Changing an Antibody Fv Against a Bacterial AhpC/TSA-Domain Protein, One Step at a Time

The target is the alkyl hydroperoxide reductase subunit C/thiol specific antioxidant domain-containing protein of a Marinimicrobia bacterium, or possibly one domain of it. Proteins of this family typically reduce peroxides. The binder is an antibody Fv, made of a heavy-chain variable domain (VH) and a light-chain variable domain (VL). Every structure described here is a model, and every verdict on binding is a computed forecast rather than a laboratory result.

Target sequence: MSQALAKAHIMIVITIKATWCSVCRQHLLRIKEQLGDFEKCNVSFLVLSPGSNESVQEVKFNTDFPFPFIPDQNFSIAKKLDLILSLEEIMPAIVILNEDLSIKWMREGRNVLNFGDADLKEYLGCENWI

Starting design: VH: EVQLVESGGGLVQPGKSLKLSCEASGFKIENAQMHWVRQAPGRGLESVAYIIPYEDTIKYADAVKGRFTVSRDNAKNLLFLQMNILKSEDTAMYYCARTRGSKSYWGQGTMVTVSS VL: DIQMTQSPSSLPASLGDRVTINCQASQDKDDFVNWYQQKPGKAPKLLIYYLSKLADGVPSRFSGSGSGRDSSFTISSLESEDIGSYYCQQYYGDYLTFGPGTKLEIK

This is the structural model for those sequences.
């Protein structure tokens, strides 16, 4: 199963709780450090965040994360992914989408000891990974 | 496949303490927003507390703040509710729930009766 | 804190009736409303989330709507299995609150 996934382009959505979230920024930096490993699986990333375009672009600038950031101000995307956490926040998650934009795999939540990047790597099973 | 099972309820005198447990299966509790919800006999549902799986933020209802404490054991996939200084008003069925958006999983509840 | 009211508290109805239960928040709650069904002796079951979306496996005779402070839950044609208590629940504020409930009974 993992070998079949490595043949197709894989879209990974990373959601961040809010633009002021320092742990979310740490998560992006951890993935950035591992991009060489993820590229072996023909993957790309998309960052979904609540907040204004200006504040979301500040997060992109400060992390230098080399993928698009989407400001989901009206929560339309977060609702479709079932990731609304509260009034102005969305659940931090890692989501793999199918080509039809349905959810193939999702890992919700994180804490200071587990950002979910190990779970993502285990699911992808990229042959040069470990 | 998702299951939640509460335990630890019982009859207890006012002023005493009780610790409830919720065992989760089918998902990692550390990755989920979890709730304690109670229902007094013949009454409606009342949110007691919840924990968000981000920096372990916990919120409590005013009626229990300072008396009840939520905690987790992620390795054992357990959620706890430590209830101190129990009052007759705390008499209720206590549910453990994972509920956010379309996700809504509830245990069967554990009954707590506070009576002299 | 957002408080919820719910009407009616008790609703006797006949099979096949269109049934509507109303819920009102103390302030604007946007789409952040769920509806639950609870059978006697059982845990609550989610029927409607985000104001109007059906939960998985929920029959299409159930629906939700609303705007501003108001939310409505409708059963288009009452069936015997729909007997129970119904609760609205908001999550627009920092803390989750439930309405007081509506007991739906067959006449």
């Amino acid at each position: 199963m993992s070998q079949a996934l490595a043949k197709a382009h894989i879209m990974i959505v990373i959601t961040i709780k809010a633009t002021w979230c320092s742990v979310c920024r740490q998560h992006l930096l951890r993935i950035k450090e591992q991009l060489g490993d993820f590229e072996k699986c023909n993957v790309s990333f998309l960052v979904l965040s609540p907040g204004s375009n200006e504040s979301v672009q500040e997060v992109k600038f400060n992390t230098d994360f080399p993928f698009p950031f989407i400001p989901d101000q009206n929560f339309s995307i977060a609702k479709k992914l079932d990731l609304i956490l509260s009034l102005e926040e969305i659940m931090p998650a890692i989501v793999i989408l199918n080509e039809d934009l349905s959810i193939k795999w999702m890992r919700e939540g994180r804490n200071v000891l587990n950002f979910g990047d190990a779970d993502l790597k285990e699911y992808l099973g990229c042959e040069n990974w470990i | 496949e998702v299951q939640l099972v509460e335990s630890g309820g019982g009859l207890v005198q006012p002023g005493k303490s009780l610790k409830l447990s919720c065992e989760a299966s089918g998902f990692k509790i550390e990755n989920a927003q979890m709730h304690w919800v109670r229902q007094a006999p013949g009454r409606g549902l009342e949110s007691v507390a919840y924990i968000i799986p981000y920096e372990d933020t916990i919120k409590y209802a005013d009626a229990v703040k300072g008396r009840f404490t939520v905690s987790r054991d992620n390795a054992k996939n357990l959620l706890f509710l430590q209830m101190n200084i129990l009052k007759s008003e705390d008499t209720a069925m206590y549910y453990c729930a994972r509920t956010r958006g379309s996700k809504s999983y509830w245990g069967q509840g554990t009954m707590v009766t506070v009576s002299s | 804190d957002i408080q919820m009211t719910q009407s009616p508290s008790s609703l006797p109805a006949s099979l096949g009736d269109r049934v509507t239960i109303n819920c009102q928040a103390s302030q604007d709650k946007d789409d952040f409303v769920n509806w639950y069904q609870q059978k006697p002796g059982k845990a609550p079951k989610l029927l409607i989330y985000y104001l109007s979306k059906l939960a998985d496996g929920v029959p299409s005779r159930f629906s939700g709507s609303g705007s501003g402070r108001d939310s409505s839950f409708t059963i288009s044609s009452l069936e015997s299995e729909d007997i129970g208590s119904y609760y609205c629940q908001q999550y627009y504020g920092d803390y989750l609150t439930f309405g007081p409930g509506t007991k739906l009974e067959i006449k």

Residues are numbered sequentially along each chain, so the numbers may differ from standard antibody schemes. The starting design had no settled placement on the target: the model gave no position that could be trusted, so none of its residues could be assigned a partner. It served as the first running best. Each step below changed the running best of that moment, and a variant replaced it only if it was predicted to bind more tightly.

Step 1. Two mutations were made together: Y to I at position 54 of VH, in CDR-H2, and Y to S at position 50 of VL, in CDR-L2. The double variant was predicted to bind more weakly than the starting design, which remained the running best. Both mutations removed an aromatic ring, one leaving a greasy aliphatic side chain and the other a small polar one. Neither the old residues nor the new ones had a reliable placement against the target, so the contacts don't explain the result, and the two mutations cannot be told apart.

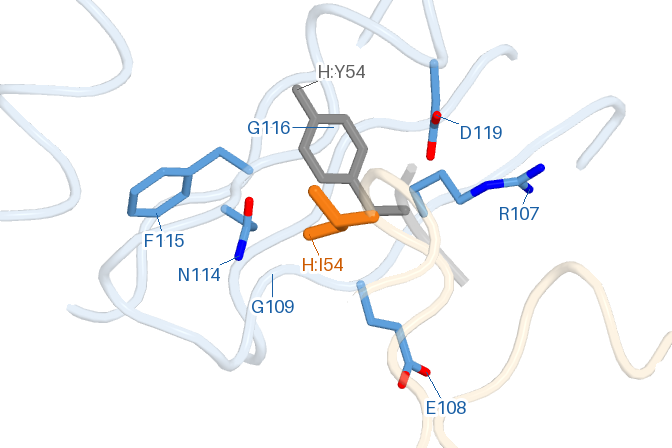
VH Y54I, with the old side chain in gray, the new one in orange and target residues R107, E108, G109, N114, F115, G116 and D119 in blue; the old binder is laid onto the new pose. These views use one predicted model apiece and draw its polar contacts as dashes; the text counts only contacts that most of the models share.

Step 2. The mutations were S to K at position 102 of VH, in CDR-H3, and F to L at position 32 of VL, in CDR-L1. Together they were predicted to bind far more tightly, and the pair became the running best. The model now had a placement it could support. In it, the backbone of VH K102 formed a hydrogen bond to target D82, while the side chain of VL L32 lay against target I84. Leucine and isoleucine are both hydrophobic, so that second contact is plausibly favorable. The K102 bond came from the backbone, so it does not show what the lysine side chain itself added. Nor does this step show which mutation mattered more.

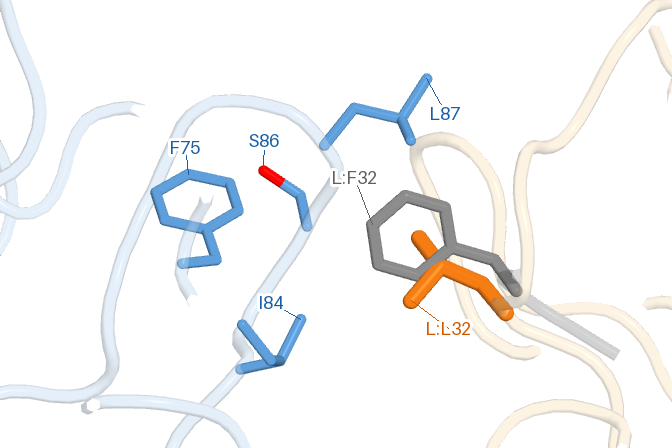
VL F32L, drawn with target residues F75, I84, S86 and L87.

Step 3. Position 32 of VL was changed again, this time from L to Q. This single mutation was predicted to bind far more weakly, and the running best stayed as it was. L32 had rested against target I84; with Q32 the model lost its dependable placement altogether. A likely reason is polarity, since glutamine's amide is a poorer match than leucine for a hydrophobic neighbor.

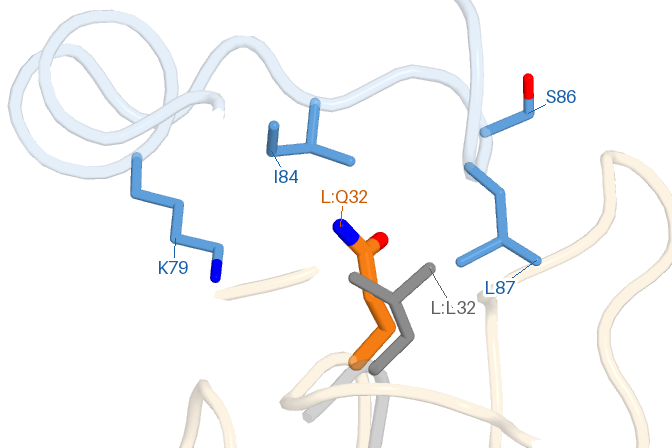
VL L32Q, drawn with target residues K79, I84, S86 and L87; the variant is laid onto the earlier design's pose.

Step 4. The mutation was R to K at position 100 of VH, in CDR-H3. It was predicted to bind far more weakly and was not carried forward. In the running best, R100 made only light contact with target D82 and I84, and with K100 no trustworthy placement remained. Lysine keeps the positive charge, so charge alone was apparently not enough here. Contacts as slight as these do not account for so large a drop.

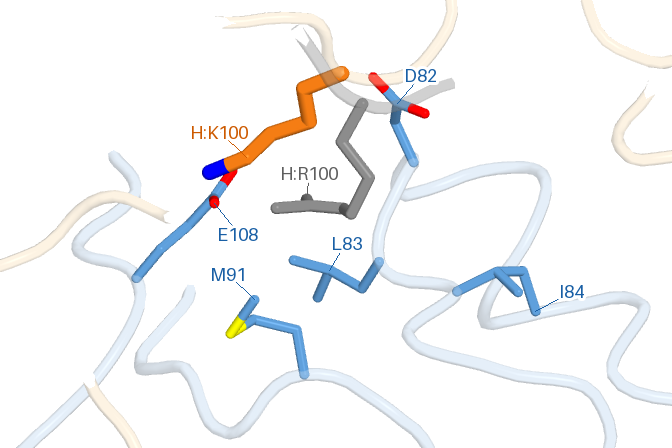
VH R100K, drawn with target residues D82, L83, I84, M91 and E108; the variant is laid onto the earlier design's pose.

Step 5. Two mutations were paired: K to R at position 102 of VH and L to M at position 32 of VL. The pair was predicted to bind far more weakly, leaving the running best in place. Before the change, the backbone of K102 was bonded to target D82 and L32 sat against target I84; afterward neither contact could be placed with any confidence. Both swaps look mild on paper, one positive charge for another and one hydrophobic side chain for another. The contacts don't say why they cost so much, or which was responsible.

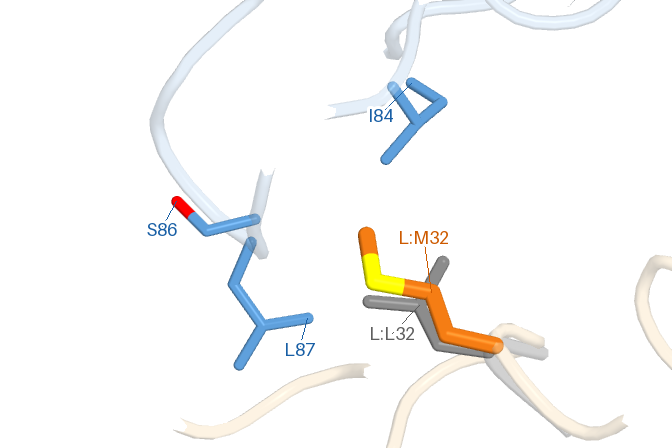
VL L32M, drawn with target residues I84, S86 and L87; the variant is laid onto the earlier design's pose.

Step 6. Next came G to V at position 101 of VH, between the two CDR-H3 positions already tested. The variant was predicted to bind far more weakly, and the running best held. G101 had only brushed target D82, and V101 left the model without a reliable placement. Glycine has no side chain beyond a hydrogen, so the added bulk of valine may not have been tolerated in this part of the loop.

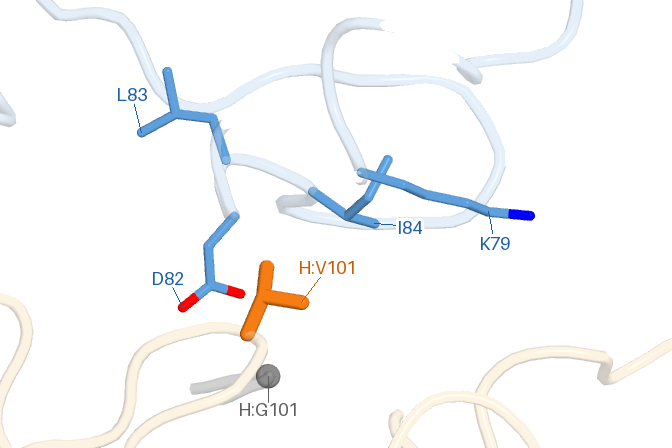
VH G101V, drawn with target residues K79, D82, L83 and I84; the variant is laid onto the earlier design's pose.

Step 7. In CDR-H2, position 53 of VH was changed from P to L. The variant was predicted to bind about as tightly as the running best, so it did not replace it. P53 had touched target R110 and N111 lightly, whereas L53 lay more firmly against target E108 and G109. Elsewhere, the side chain of VH K103 gained a hydrogen bond to the backbone of target D82, but VH E30 lost its salt bridge with target R107. These gains and losses may roughly have canceled.

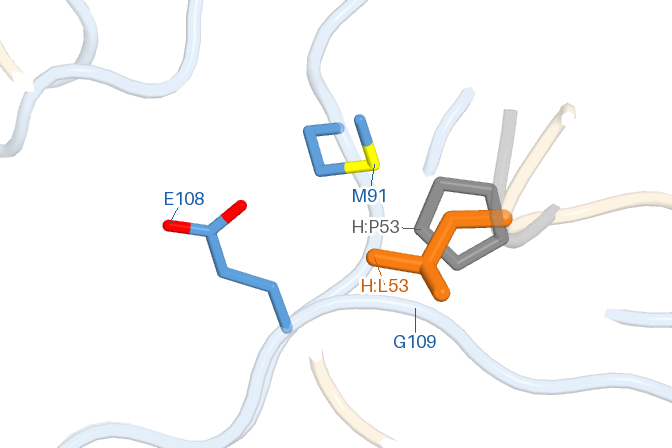
VH P53L, drawn with target residues M91, E108 and G109.

Step 8. The mutations were R to H at position 100 of VH and L to Y at position 32 of VL. Together they were predicted to bind far more weakly, and the running best was kept. The light contacts of R100 with target D82 and I84, and the contact of L32 with target I84, gave way to a model with no dependable placement. Histidine is smaller than arginine and usually carries less positive charge, while tyrosine is larger than leucine and more polar. Either change could have hurt, and this step cannot separate them.

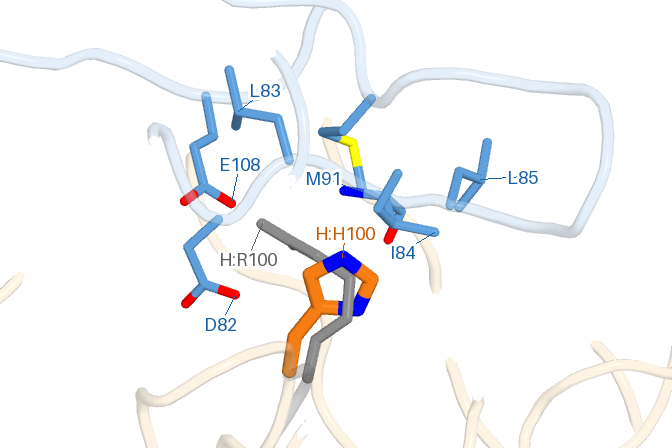
VH R100H, drawn with target residues D82, L83, I84, L85, M91 and E108; the variant is laid onto the earlier design's pose.

Step 9. Position 54 of VH, in CDR-H2, was changed from Y to D. The variant was predicted to bind far more tightly and became the running best. Y54 had rested against target K17 and P92. D54 kept both neighbors and added salt bridges with target K17 and R110, although VH K28 lost its salt bridge with target D119. The likely reason is charge: an acidic side chain suits a spot beside two basic target residues, where tyrosine had no charge to offer.

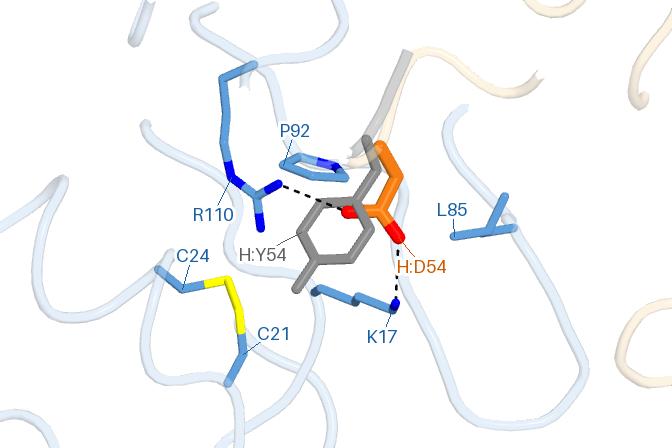
VH Y54D, drawn with target residues K17, C21, C24, L85, P92 and R110.

Step 10. Two CDR-L1 mutations were combined in VL: D to F at position 30 and L to H at position 32. The pair was predicted to bind more weakly, so the running best did not change. Position 30 touched target L87 only lightly, both before and after. At position 32, leucine had lain against target I84, S86 and L87, while histidine kept I84 and S86 but lost L87. Histidine's greater polarity may suit this hydrophobic patch less well, though the effect of D30F cannot be ruled out.

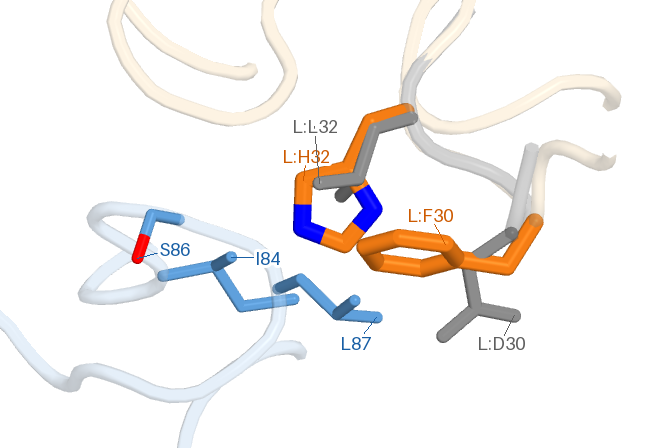
VL L32H and D30F, drawn with target residues I84, S86 and L87.

Step 11. The mutation was R to N at position 100 of VH. It was predicted to bind more weakly, and the running best stood. In the current model, the side chain of R100 was hydrogen-bonded to the backbone of target D82 and I84, lay against target M91 and formed a salt bridge with target E108. N100 kept only the bond to the backbone of I84. VH R98 picked up a salt bridge with E108, but VH D54 lost its salt bridge with target R110, and VH E55 lost a backbone-to-backbone hydrogen bond with the same residue. Asparagine is shorter and uncharged, so it probably could not replace all that arginine did.

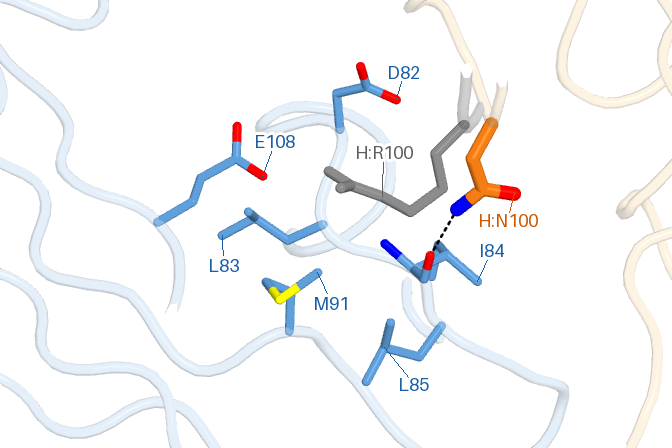
VH R100N, drawn with target residues D82, L83, I84, L85, M91 and E108.

Step 12. Position 31 of VL, in CDR-L1, was changed from D to N. This variant was predicted to bind more weakly and was set aside. D31 had formed a salt bridge with target K79, while N31 had no lasting contact with the target. VH E55 also lost its contact with target V23. Asparagine is close to aspartate in size but carries no charge, so the lost attraction to lysine is the likeliest cause.

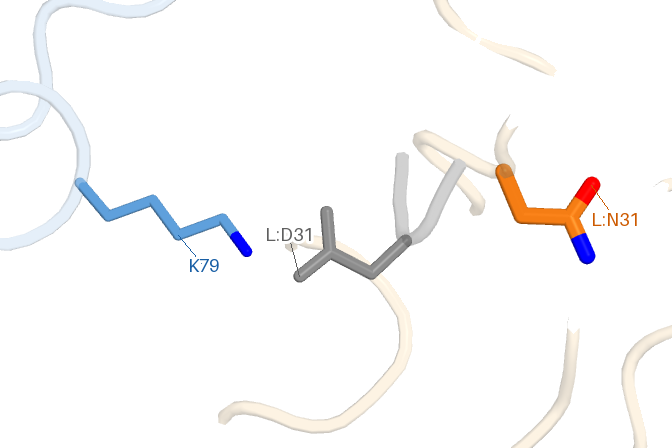
VL D31N, drawn with target residue K79.

Step 13. The mutation was L to Y at position 32 of VL, now made alone. It was predicted to bind far more weakly, and the running best remained. Y32 still lay against target I84 and L87 but lost S86. Across the interface, VH E55 lost its contact with target V23, and VH R100 lost both its hydrogen bond to the backbone of I84 and its contact with target M91. Tyrosine's larger ring may have fitted poorly and disturbed the arrangement around it.

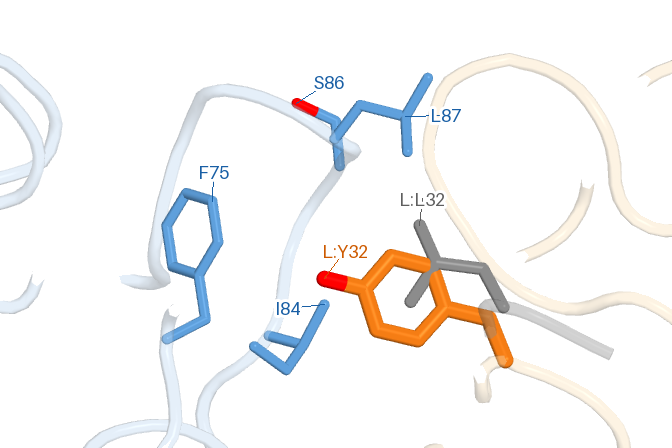
VL L32Y, drawn with target residues F75, I84, S86 and L87.

Step 14. Position 92 of VL, in CDR-L3, was changed from Y to A. The variant was predicted to bind more tightly and became the running best. Y92 had lain against target L87; A92 kept that contact and added a backbone-to-backbone hydrogen bond with the same residue. The VH contacts shifted as well. D54 exchanged its salt bridge with target R110 for a hydrogen bond from its backbone, and came near target E89, which has the same charge. E55 lost its backbone bond with R110, and R100 lost its bond to the backbone of I84. A smaller side chain may have let the VL backbone come closer to L87, which would have to outweigh those losses.

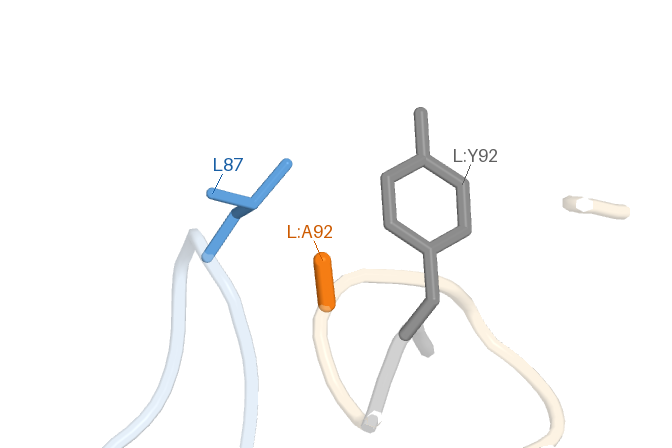
VL Y92A, drawn with target residue L87.

The last running best was the overall best. It carried S102K and Y54D in VH and F32L and Y92A in VL, and was predicted to bind far more tightly than the starting design.

Final design: VH: EVQLVESGGGLVQPGKSLKLSCEASGFKIENAQMHWVRQAPGRGLESVAYIIPDEDTIKYADAVKGRFTVSRDNAKNLLFLQMNILKSEDTAMYYCARTRGKKSYWGQGTMVTVSS VL: DIQMTQSPSSLPASLGDRVTINCQASQDKDDLVNWYQQKPGKAPKLLIYYLSKLADGVPSRFSGSGSGRDSSFTISSLESEDIGSYYCQQYAGDYLTFGPGTKLEIK

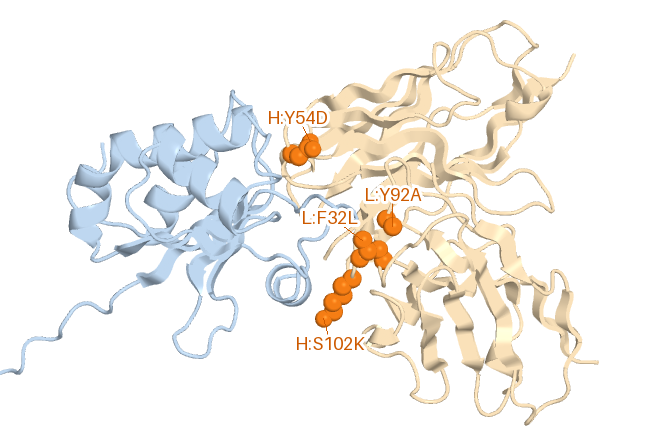
The whole final complex, with the target in pale blue, the binder in pale orange and the side chains that differ from the start as orange spheres.

What this target wants from a binder, as far as the predictions show, is charge matched to charge around a small hydrophobic patch. On VL, position 32 favors leucine against target I84, S86 and L87. Glutamine and tyrosine were each predicted to be far worse there on their own; histidine and methionine also appeared in weaker variants, but only alongside other mutations. Position 31 favors an acidic side chain facing target K79, and position 92 a small one beside L87.

On VH, position 54 favors aspartate near target K17 and R110, but the nearby E89 argues against crowding in more negative charge. Position 100 favors arginine, which in the final model reaches D82, M91 and E108; neither lysine nor asparagine was predicted to replace it. Position 101 favors glycine over valine, and position 53 seems to accept either proline or leucine. Lysine at position 102 belongs to the best design, but it was only ever changed together with VL position 32, so its own share remains open.

The predictions therefore favor keeping the acidic residues opposite the target's lysines and arginines, keeping R100 and G101 in CDR-H3, and avoiding polar or bulky replacements for L32.